Designing a minibinder against a DUF1508 domain-containing protein

A leucine lies on a helix of the target, among tyrosines and charged side chains and near a stretch of loop. It marks the site that an 88-residue minibinder covers on a DUF1508 domain-containing protein from Oribacterium sp. KHPX15. All structures and outcomes here are computed predictions, and none comes from an assay.

Target sequence: MGYKYFIKKGGKGYYFGLFPNNNNNQPLAISGDYTTYKEAEEAIVDLKSLMKSSTELFHISKEDTGYFLKLIENDKGIVFHRDIAFPHRYEALHCIERVYKNFDAPLKIK

Starting binder: NKISFIVKFLLNSKNFYLFFSFIFRRVIKIDPADIQELDDYFDKFVELRRRIRRAEDSGDERALRRLIEEFPAAFERFRRFLRRIFSQ

This is the structural model for those sequences.
């Protein structure tokens, strides 16, 4: 079963996503950018802590291009969002459901 | 004031999103035209949850008591909406 955190290097530093185990290209959501790999690792730990809370965590923003999922501003400063719009709200809700079911996934190097 | 089960259930973020994920999937199968009204209810509950959290954070006990009563009333109207849709 099913998901992992995976840290990638992009043009603006390191970021992580919550990916299917067999896929490094289709994350449920991705983070903002971190200067170092270690900062991205620590942010995953912080995200897991936030996800265990019963507080409001996610916002679905309706824009002209569709529905965007993002983590609400939080005291850890974690960004965790979908950078591609969903056509329908139910798709964004389903993505949130999968995040809640899988957020305690391990970090994998590959 | 007594906090209803539905208020406690839907104030939990996981429960809230899983519940509405299920509801949206069912309504879209029956009649996509009802999605707009469902969106309005979803937004109403998002706002009610925010107001409750603000009242908790500021220690405004009077507002909190009013909101805890307002929430189940709003949910009862929503339940009637769902009954109409699912009885078609």
């Amino acid at each position: 079963m099913g998901y992992k955190y995976f840290i990638k290097k992009g043009g603006k530093g390191y970021y992580f996503g919550l990916f299917p185990n067999n896929n490094n290209n289709q994350p449920l959501a991705i983070s903002g950018d971190y200067t170092t790999y270690k900062e991205a690792e620590e942010a995953i730990v912080d995200l897991k802590s936030l996800m265990k809370s019963s507080t409001e965590l996610f916002h679905i923003s309706k824009e002209d291009t569709g529905y965007f999922l993002k983590l609400i501003e939080n005291d850890k400063g974690i960004v965790f969002h979908r950078d591609i719009a969903f056509p329908h709200r139910y798709e964004a809700l389903h993505c949130i459901e999968r995040v809640y079911k899988n957020f305690d996934a391990p970090l994998k190097i590959k | 004031n007594k906090i209803s089960f539905i208020v406690k259930f839907l104030l939990n973020s996981k429960n809230f999103y899983l519940f509405f994920s299920f509801i949206f999937r069912r309504v879209i199968k029956i009649d996509p035209a009802d999605i707009q009204e469902l969106d309005d209810y979803f937004d109403k509950f998002v706002e009610l949850r925010r107001r409750i959290r603000r009242a908790e954070d500021s220690g405004d006990e009077r507002a909190l008591r009013r909101l805890i009563e307002e929430f189940p009333a709003a949910f009862e109207r929503f339940r009637r909406f769902l009954r109409r849709i699912f009885s078609q």

That leucine is target L93, and binder Y17, S21, F24 and F42 gather around it. The binder's second helix runs along the target from R89 to Y100, while its third forms salt bridges with target R89 and with E56 in the loop. Each trial alters the working design, meaning the best binder so far, and is compared with it. Swapped positions always belong to the binder.

Trial 1 swaps Y to R at position 17. The tyrosine lies against target F58, L93 and I96 and hydrogen-bonds to E56 and the F58 backbone. Predicted affinity decreases sharply. No reliable pose emerges, probably because a flexible, charged chain cannot replace a ring on this hydrophobic patch.

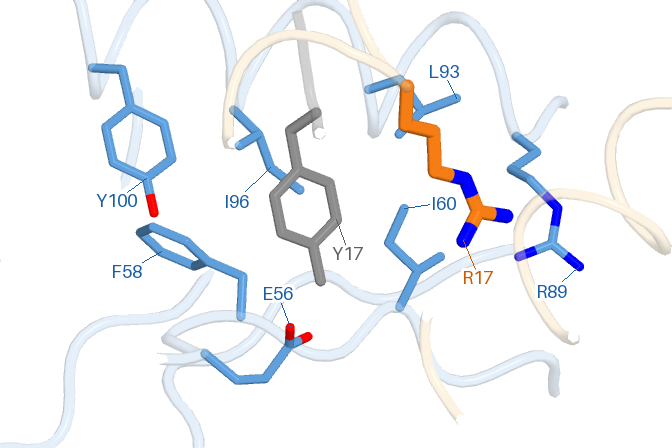
Y (gray) to R (orange) at position 17, overlaid on the earlier pose, with target residues including F58, L93 and I96 in blue. These views use one predicted model apiece and draw its polar contacts as dashes; the text follows the consensus of the predictions, so the two can differ.

Trial 2 swaps N to L at position 12, a loop residue with no steady target contact. The variant ranks far lower, and its placement is uncertain. Contacts do not explain this, though asparagine may support the turn into the second helix.

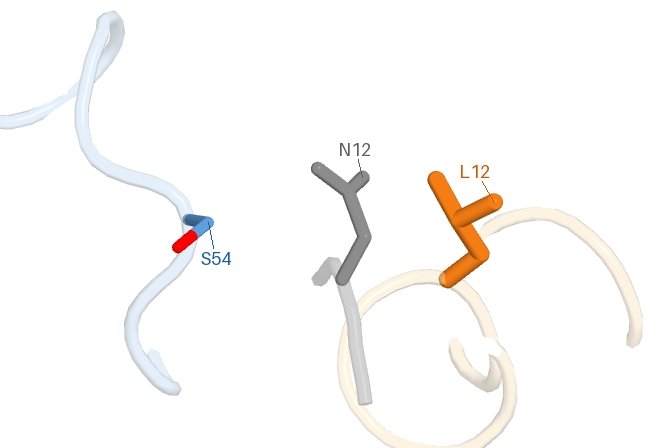
N to L at position 12, overlaid on the earlier pose near target S54.

Trial 3 combines F to I at position 24 with R to Y at position 50. The phenylalanine rests on target R89, Y90 and L93, while the arginine grazes target H59. The pair is predicted to bind far worse and has no dependable pose. Losing the ring at 24 may matter, but neither swap is isolated.

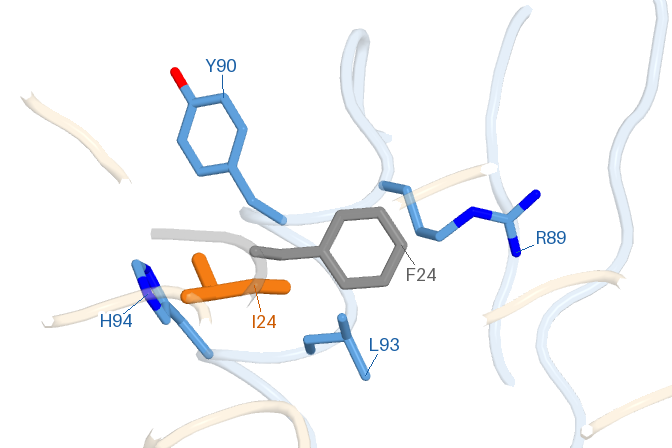
F to I at position 24, with target R89, Y90, L93 and H94.

Trial 4 swaps R to W at position 50, again replacing that faint contact with target H59. This is expected to hurt greatly. The binder cannot be placed reliably, and so slight a contact hardly explains it; perhaps a bulky ring fits poorly here.

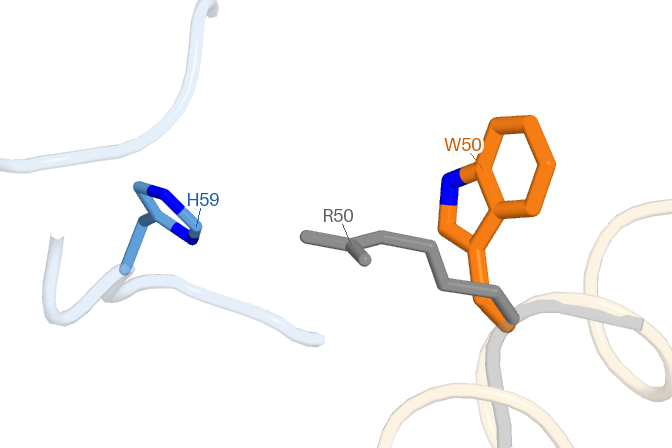
R to W at position 50, overlaid on the earlier pose beside target H59.

Trial 5 swaps L to K at position 18, R to K at position 49 and R to S at position 53. The leucine touches target E97 and Y100, both arginines pair with target E56, and binder R53 also meets target T55. Predicted affinity decreases. Binder K18 retains only target E97, K49 moves to target L57, and S53 just brushes target T55. The lost salt bridges may contribute, as may the loss of binder S21's hydrogen bond to target E97.

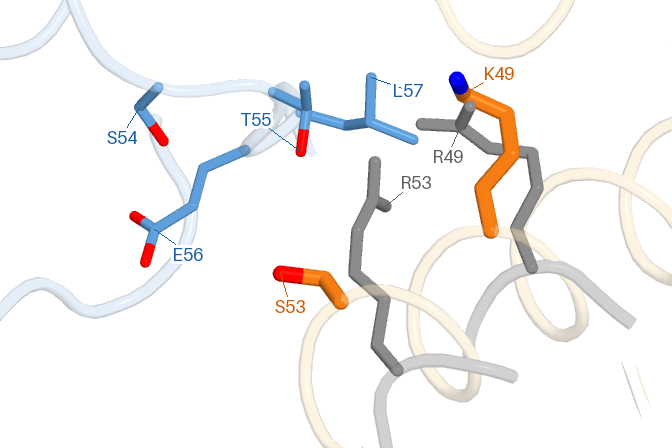
R to S at position 53 and R to K at position 49, with target S54 through L57.

Trial 6 swaps K to R at position 14, where lysine leans on target Y100. The swap is predicted to be beneficial and enters the working design. Arginine keeps that packing and adds a hydrogen bond to the Y100 backbone, probably thanks to its longer reach and additional donors. Binder S13 also gains a bond to target E56.

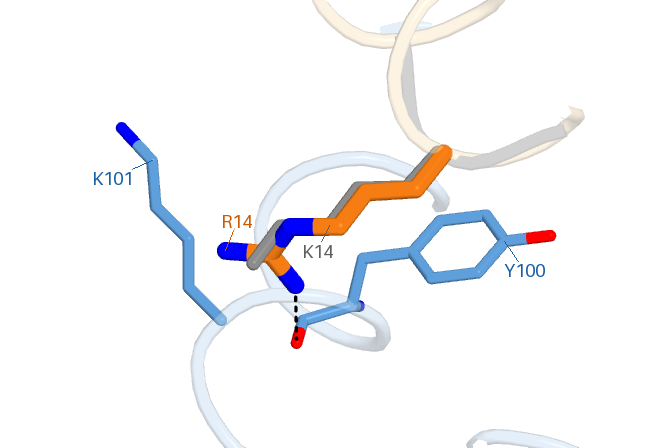
K to R at position 14, with target Y100 and K101.

Trial 7 swaps R to Y at position 49, R to Q at position 50 and D to R at position 57. Of these, only binder R49 has a steady contact, its salt bridge with target E56. Predicted affinity increases, and all three are carried forward. Binder Y49 lies against target T55 and L57 and bonds to the backbone of S54 and T55. Binder R57 now pairs with target E56, and Q50 skims target L57 and H59. Binder S13 gains contacts with target S54, L57 and Y100, although it and Y17 lose their bonds to the target's E56 side chain. Fuller coverage of the loop probably explains the shared gain.

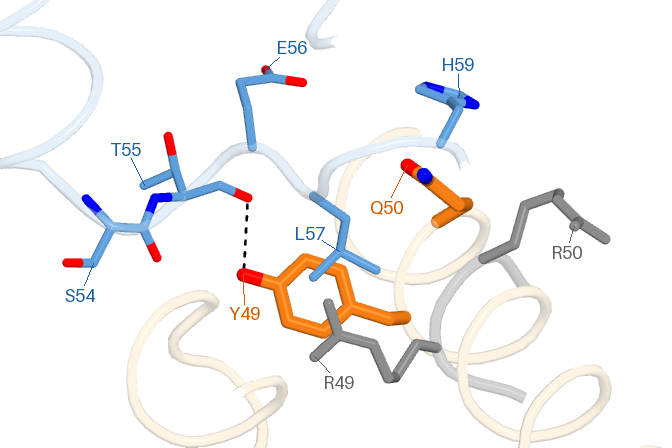
R to Y at position 49 and R to Q at position 50, with target S54 through L57 and H59.

Trial 8 swaps S to L at position 21 and V to E at position 46. The serine touches target L93 and bonds to E97; the valine sits against target L57. The variant ranks far lower. It has no reliable pose, possibly because a hydrogen bond is removed and a charge arrives beside a leucine.

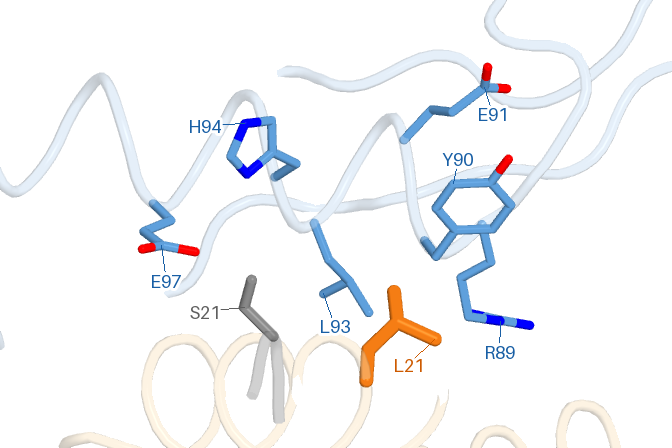
S to L at position 21, overlaid on the earlier pose near target L93, H94 and E97.

Trial 9 swaps S to G at position 13, S to L at position 21 and F to Y at position 24. Binder S13 bonds to the target's loop backbone and Y100, S21 bonds to target E97, and F24 covers target R89, Y90 and L93. The set is predicted to be strongly deleterious. Glycine keeps only a backbone bond to target S54, leucine touches target L93, H94 and E97 without bonding, and tyrosine loses target Y90. The missing serine hydroxyls are a plausible cause.

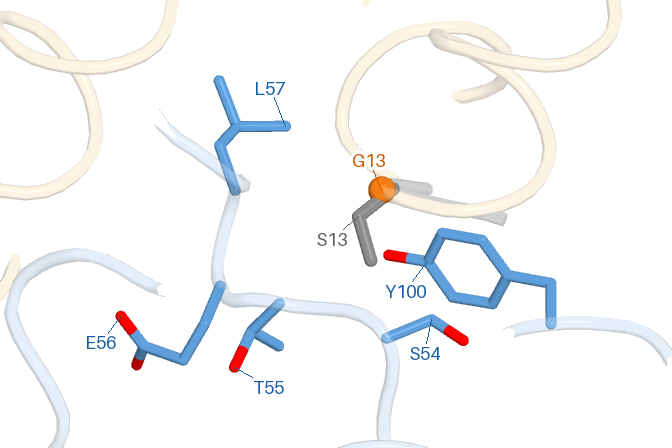
S to G at position 13, with target S54 through L57 and Y100.

Trial 10 swaps F to Q at position 20, which only brushes target L93. Predicted affinity decreases steeply, and the pose is uncertain. Target contacts offer little explanation, so the ring may instead support the binder's own fold.

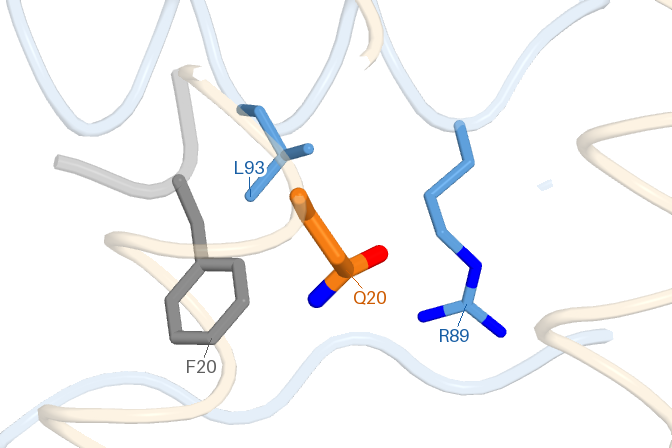
F to Q at position 20, with target R89 and L93.

Trial 11 joins F to Q at position 20 with V to E at position 46, replacing a light touch on target L93 and packing against target L57. The pair ranks far lower. Glutamine meets target L93, glutamate bonds to target H59, and the pose shifts, moving binder S13 from target S54 toward T55 and E56. The new contacts apparently cannot make up for losing the hydrophobic side chains.

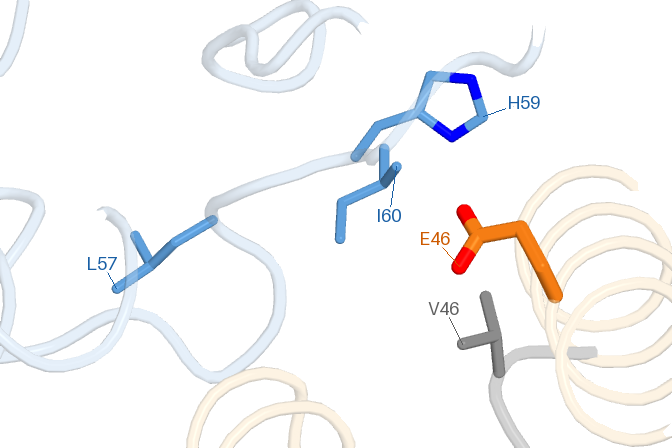
V to E at position 46, with target L57, H59 and I60.

Trial 12 tests V to E at position 46 alone, where valine meets target L57. It is predicted to bind far worse. No trustworthy pose remains, which suggests a cost for pressing a carboxylate against a nonpolar surface.

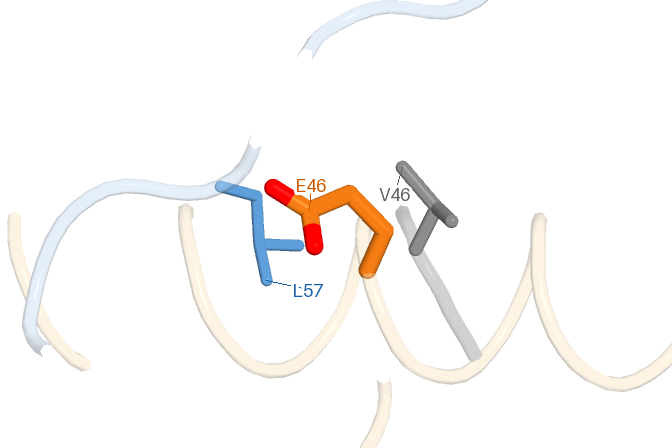
V to E at position 46, overlaid on the earlier pose beside target L57.

Trial 13 swaps Y to F at position 49, whose tyrosine touches target T55 and L57 and bonds to the S54 and T55 backbone. This is expected to hurt. Phenylalanine preserves the packing but loses the bonds. Since the two residues differ only by a hydroxyl, those bonds likely account for the difference.

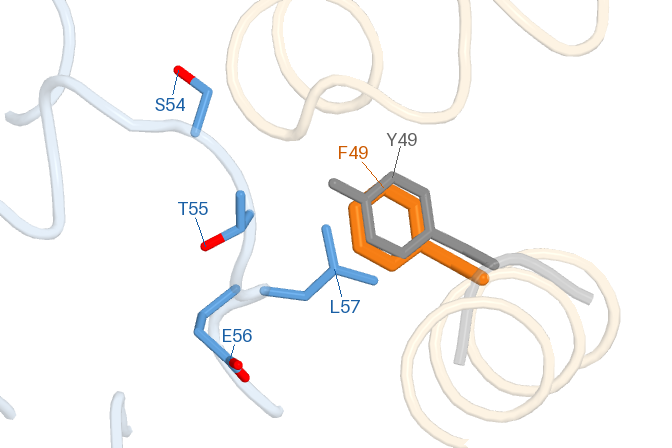
Y to F at position 49, with target S54 through L57.

Trial 14 swaps F to E at position 42, which rests against target R89 and L93. The variant ranks far lower and has no settled pose. Although glutamate could in principle pair with arginine, this spot seems to need hydrophobic cover for the leucine and the arginine's aliphatic stem.

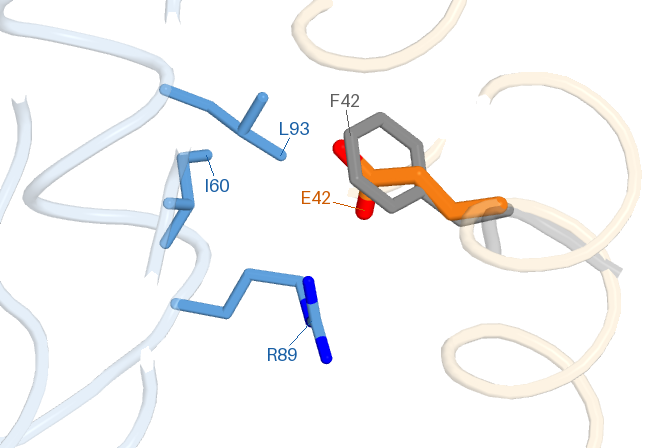
F to E at position 42, overlaid on the earlier pose with target I60, R89 and L93.

Trial 15 swaps S to P at position 21, the serine that touches target L93 and bonds to E97. The change is predicted to be highly deleterious, leaving the placement uncertain. Proline lacks both the hydroxyl and a backbone amide hydrogen, so it probably removes the bond and distorts the helix.

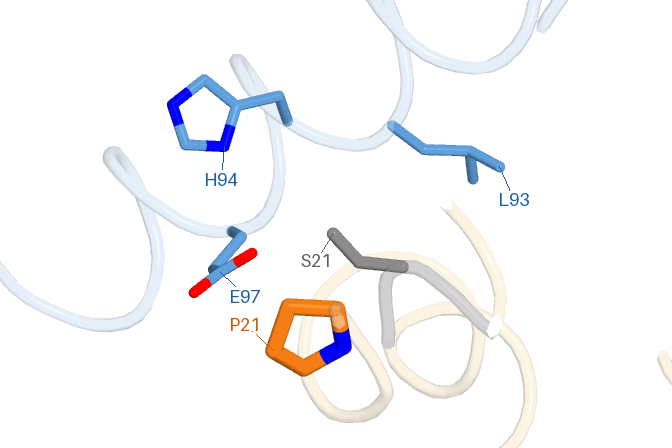
S to P at position 21, overlaid on the earlier pose with target L93, H94 and E97.

Trial 16 swaps F to Y at position 24, P to A at position 32 and V to E at position 46. The phenylalanine covers target R89, Y90 and L93, the proline has no steady contact, and the valine meets target L57. The variant ranks lower. Tyrosine keeps the ring's contacts and alanine gains none, while glutamate only skims target L57 through I60 and is the likeliest liability. The contacts do not explain why the drop is milder than with glutamate alone.

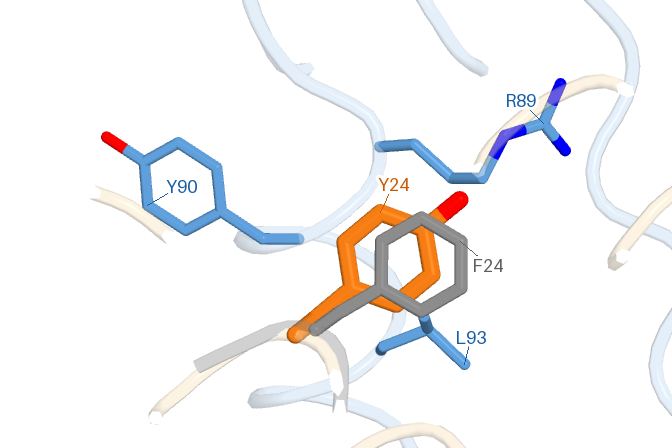
F to Y at position 24, with target R89, Y90 and L93.

Trial 17 swaps S to G at position 13, F to Q at position 20 and F to Y at position 24. These residues respectively bond to the target's loop and Y100, graze its L93, and cover its R89, Y90 and L93. Predicted affinity decreases greatly, with no dependable pose. Glutamine at 20 could suffice, given its effect alone.

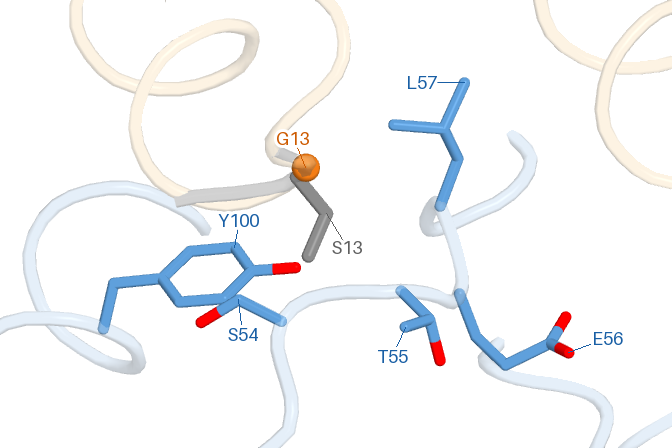
S to G at position 13, overlaid on the earlier pose with target S54 through L57 and Y100.

Trial 18 swaps I to A at position 28 and V to E at position 46, which lie against target Y90 and L57 respectively. The pair is expected to hurt badly, and the binder cannot be placed with confidence. Because the glutamate does as much alone, the alanine's effect is unknown.

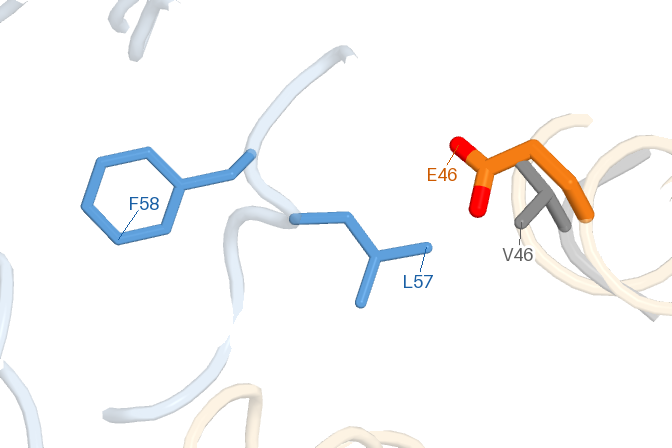
V to E at position 46, overlaid on the earlier pose with target L57 and F58.

Trial 19 swaps F to Y at position 24, on target R89, Y90 and L93, and D to S at position 31, a loop residue without steady target contact. The variant is predicted to bind better, and both swaps are kept. Tyrosine holds the same partners, serine acquires none, and binder D39 gains a backbone hydrogen bond to target R89. That bond may help, but neither swap can be credited separately.

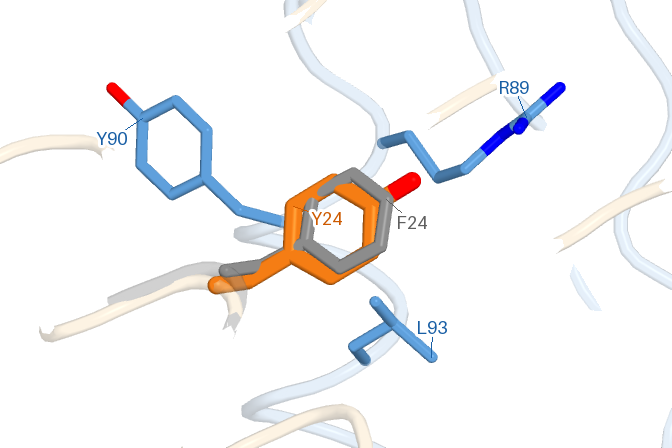
F to Y at position 24, beside target R89, Y90 and L93.

This is the best design overall, ranking far higher than the start and with a confidently predicted interface. It carries R14, Y24, S31, Y49, Q50 and R57 from trials 6, 7 and 19.

Final binder: NKISFIVKFLLNSRNFYLFFSFIYRRVIKISPADIQELDDYFDKFVELYQRIRRAERSGDERALRRLIEEFPAAFERFRRFLRRIFSQ

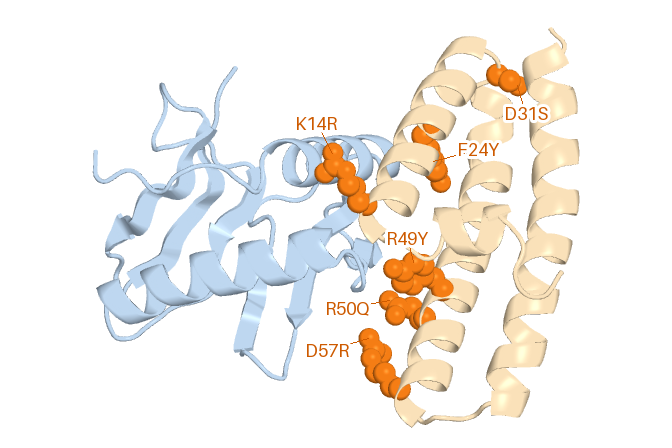
The final complex, with the target pale blue, the binder pale orange and side chains that differ from the start as orange spheres.

The predictions favor a hydrophobic center over target L93 and L57. That means aromatic rings at binder positions 17 and 42, probably also at 24, and a nonpolar residue such as valine at 46. Around this center they favor hydrogen-bond donors: binder S13 and Y49 for the target's loop backbone, R14 for the backbone of target Y100, and S21 for target E97. Single swaps support the hydroxyl at 49 and the arginine at 14 most directly. Complementary charges complete the modelled interface, with binder D39 and D43 at target R89, R25 at target E97 and R57 at target E56, though none is tested alone.

The predictions argue against arginine at binder position 17, glutamate at 42 or 46, proline at 21 and large rings at 50. They also favor keeping binder N12 and F20, whose tested replacements rank far lower even though the original residues scarcely meet the target.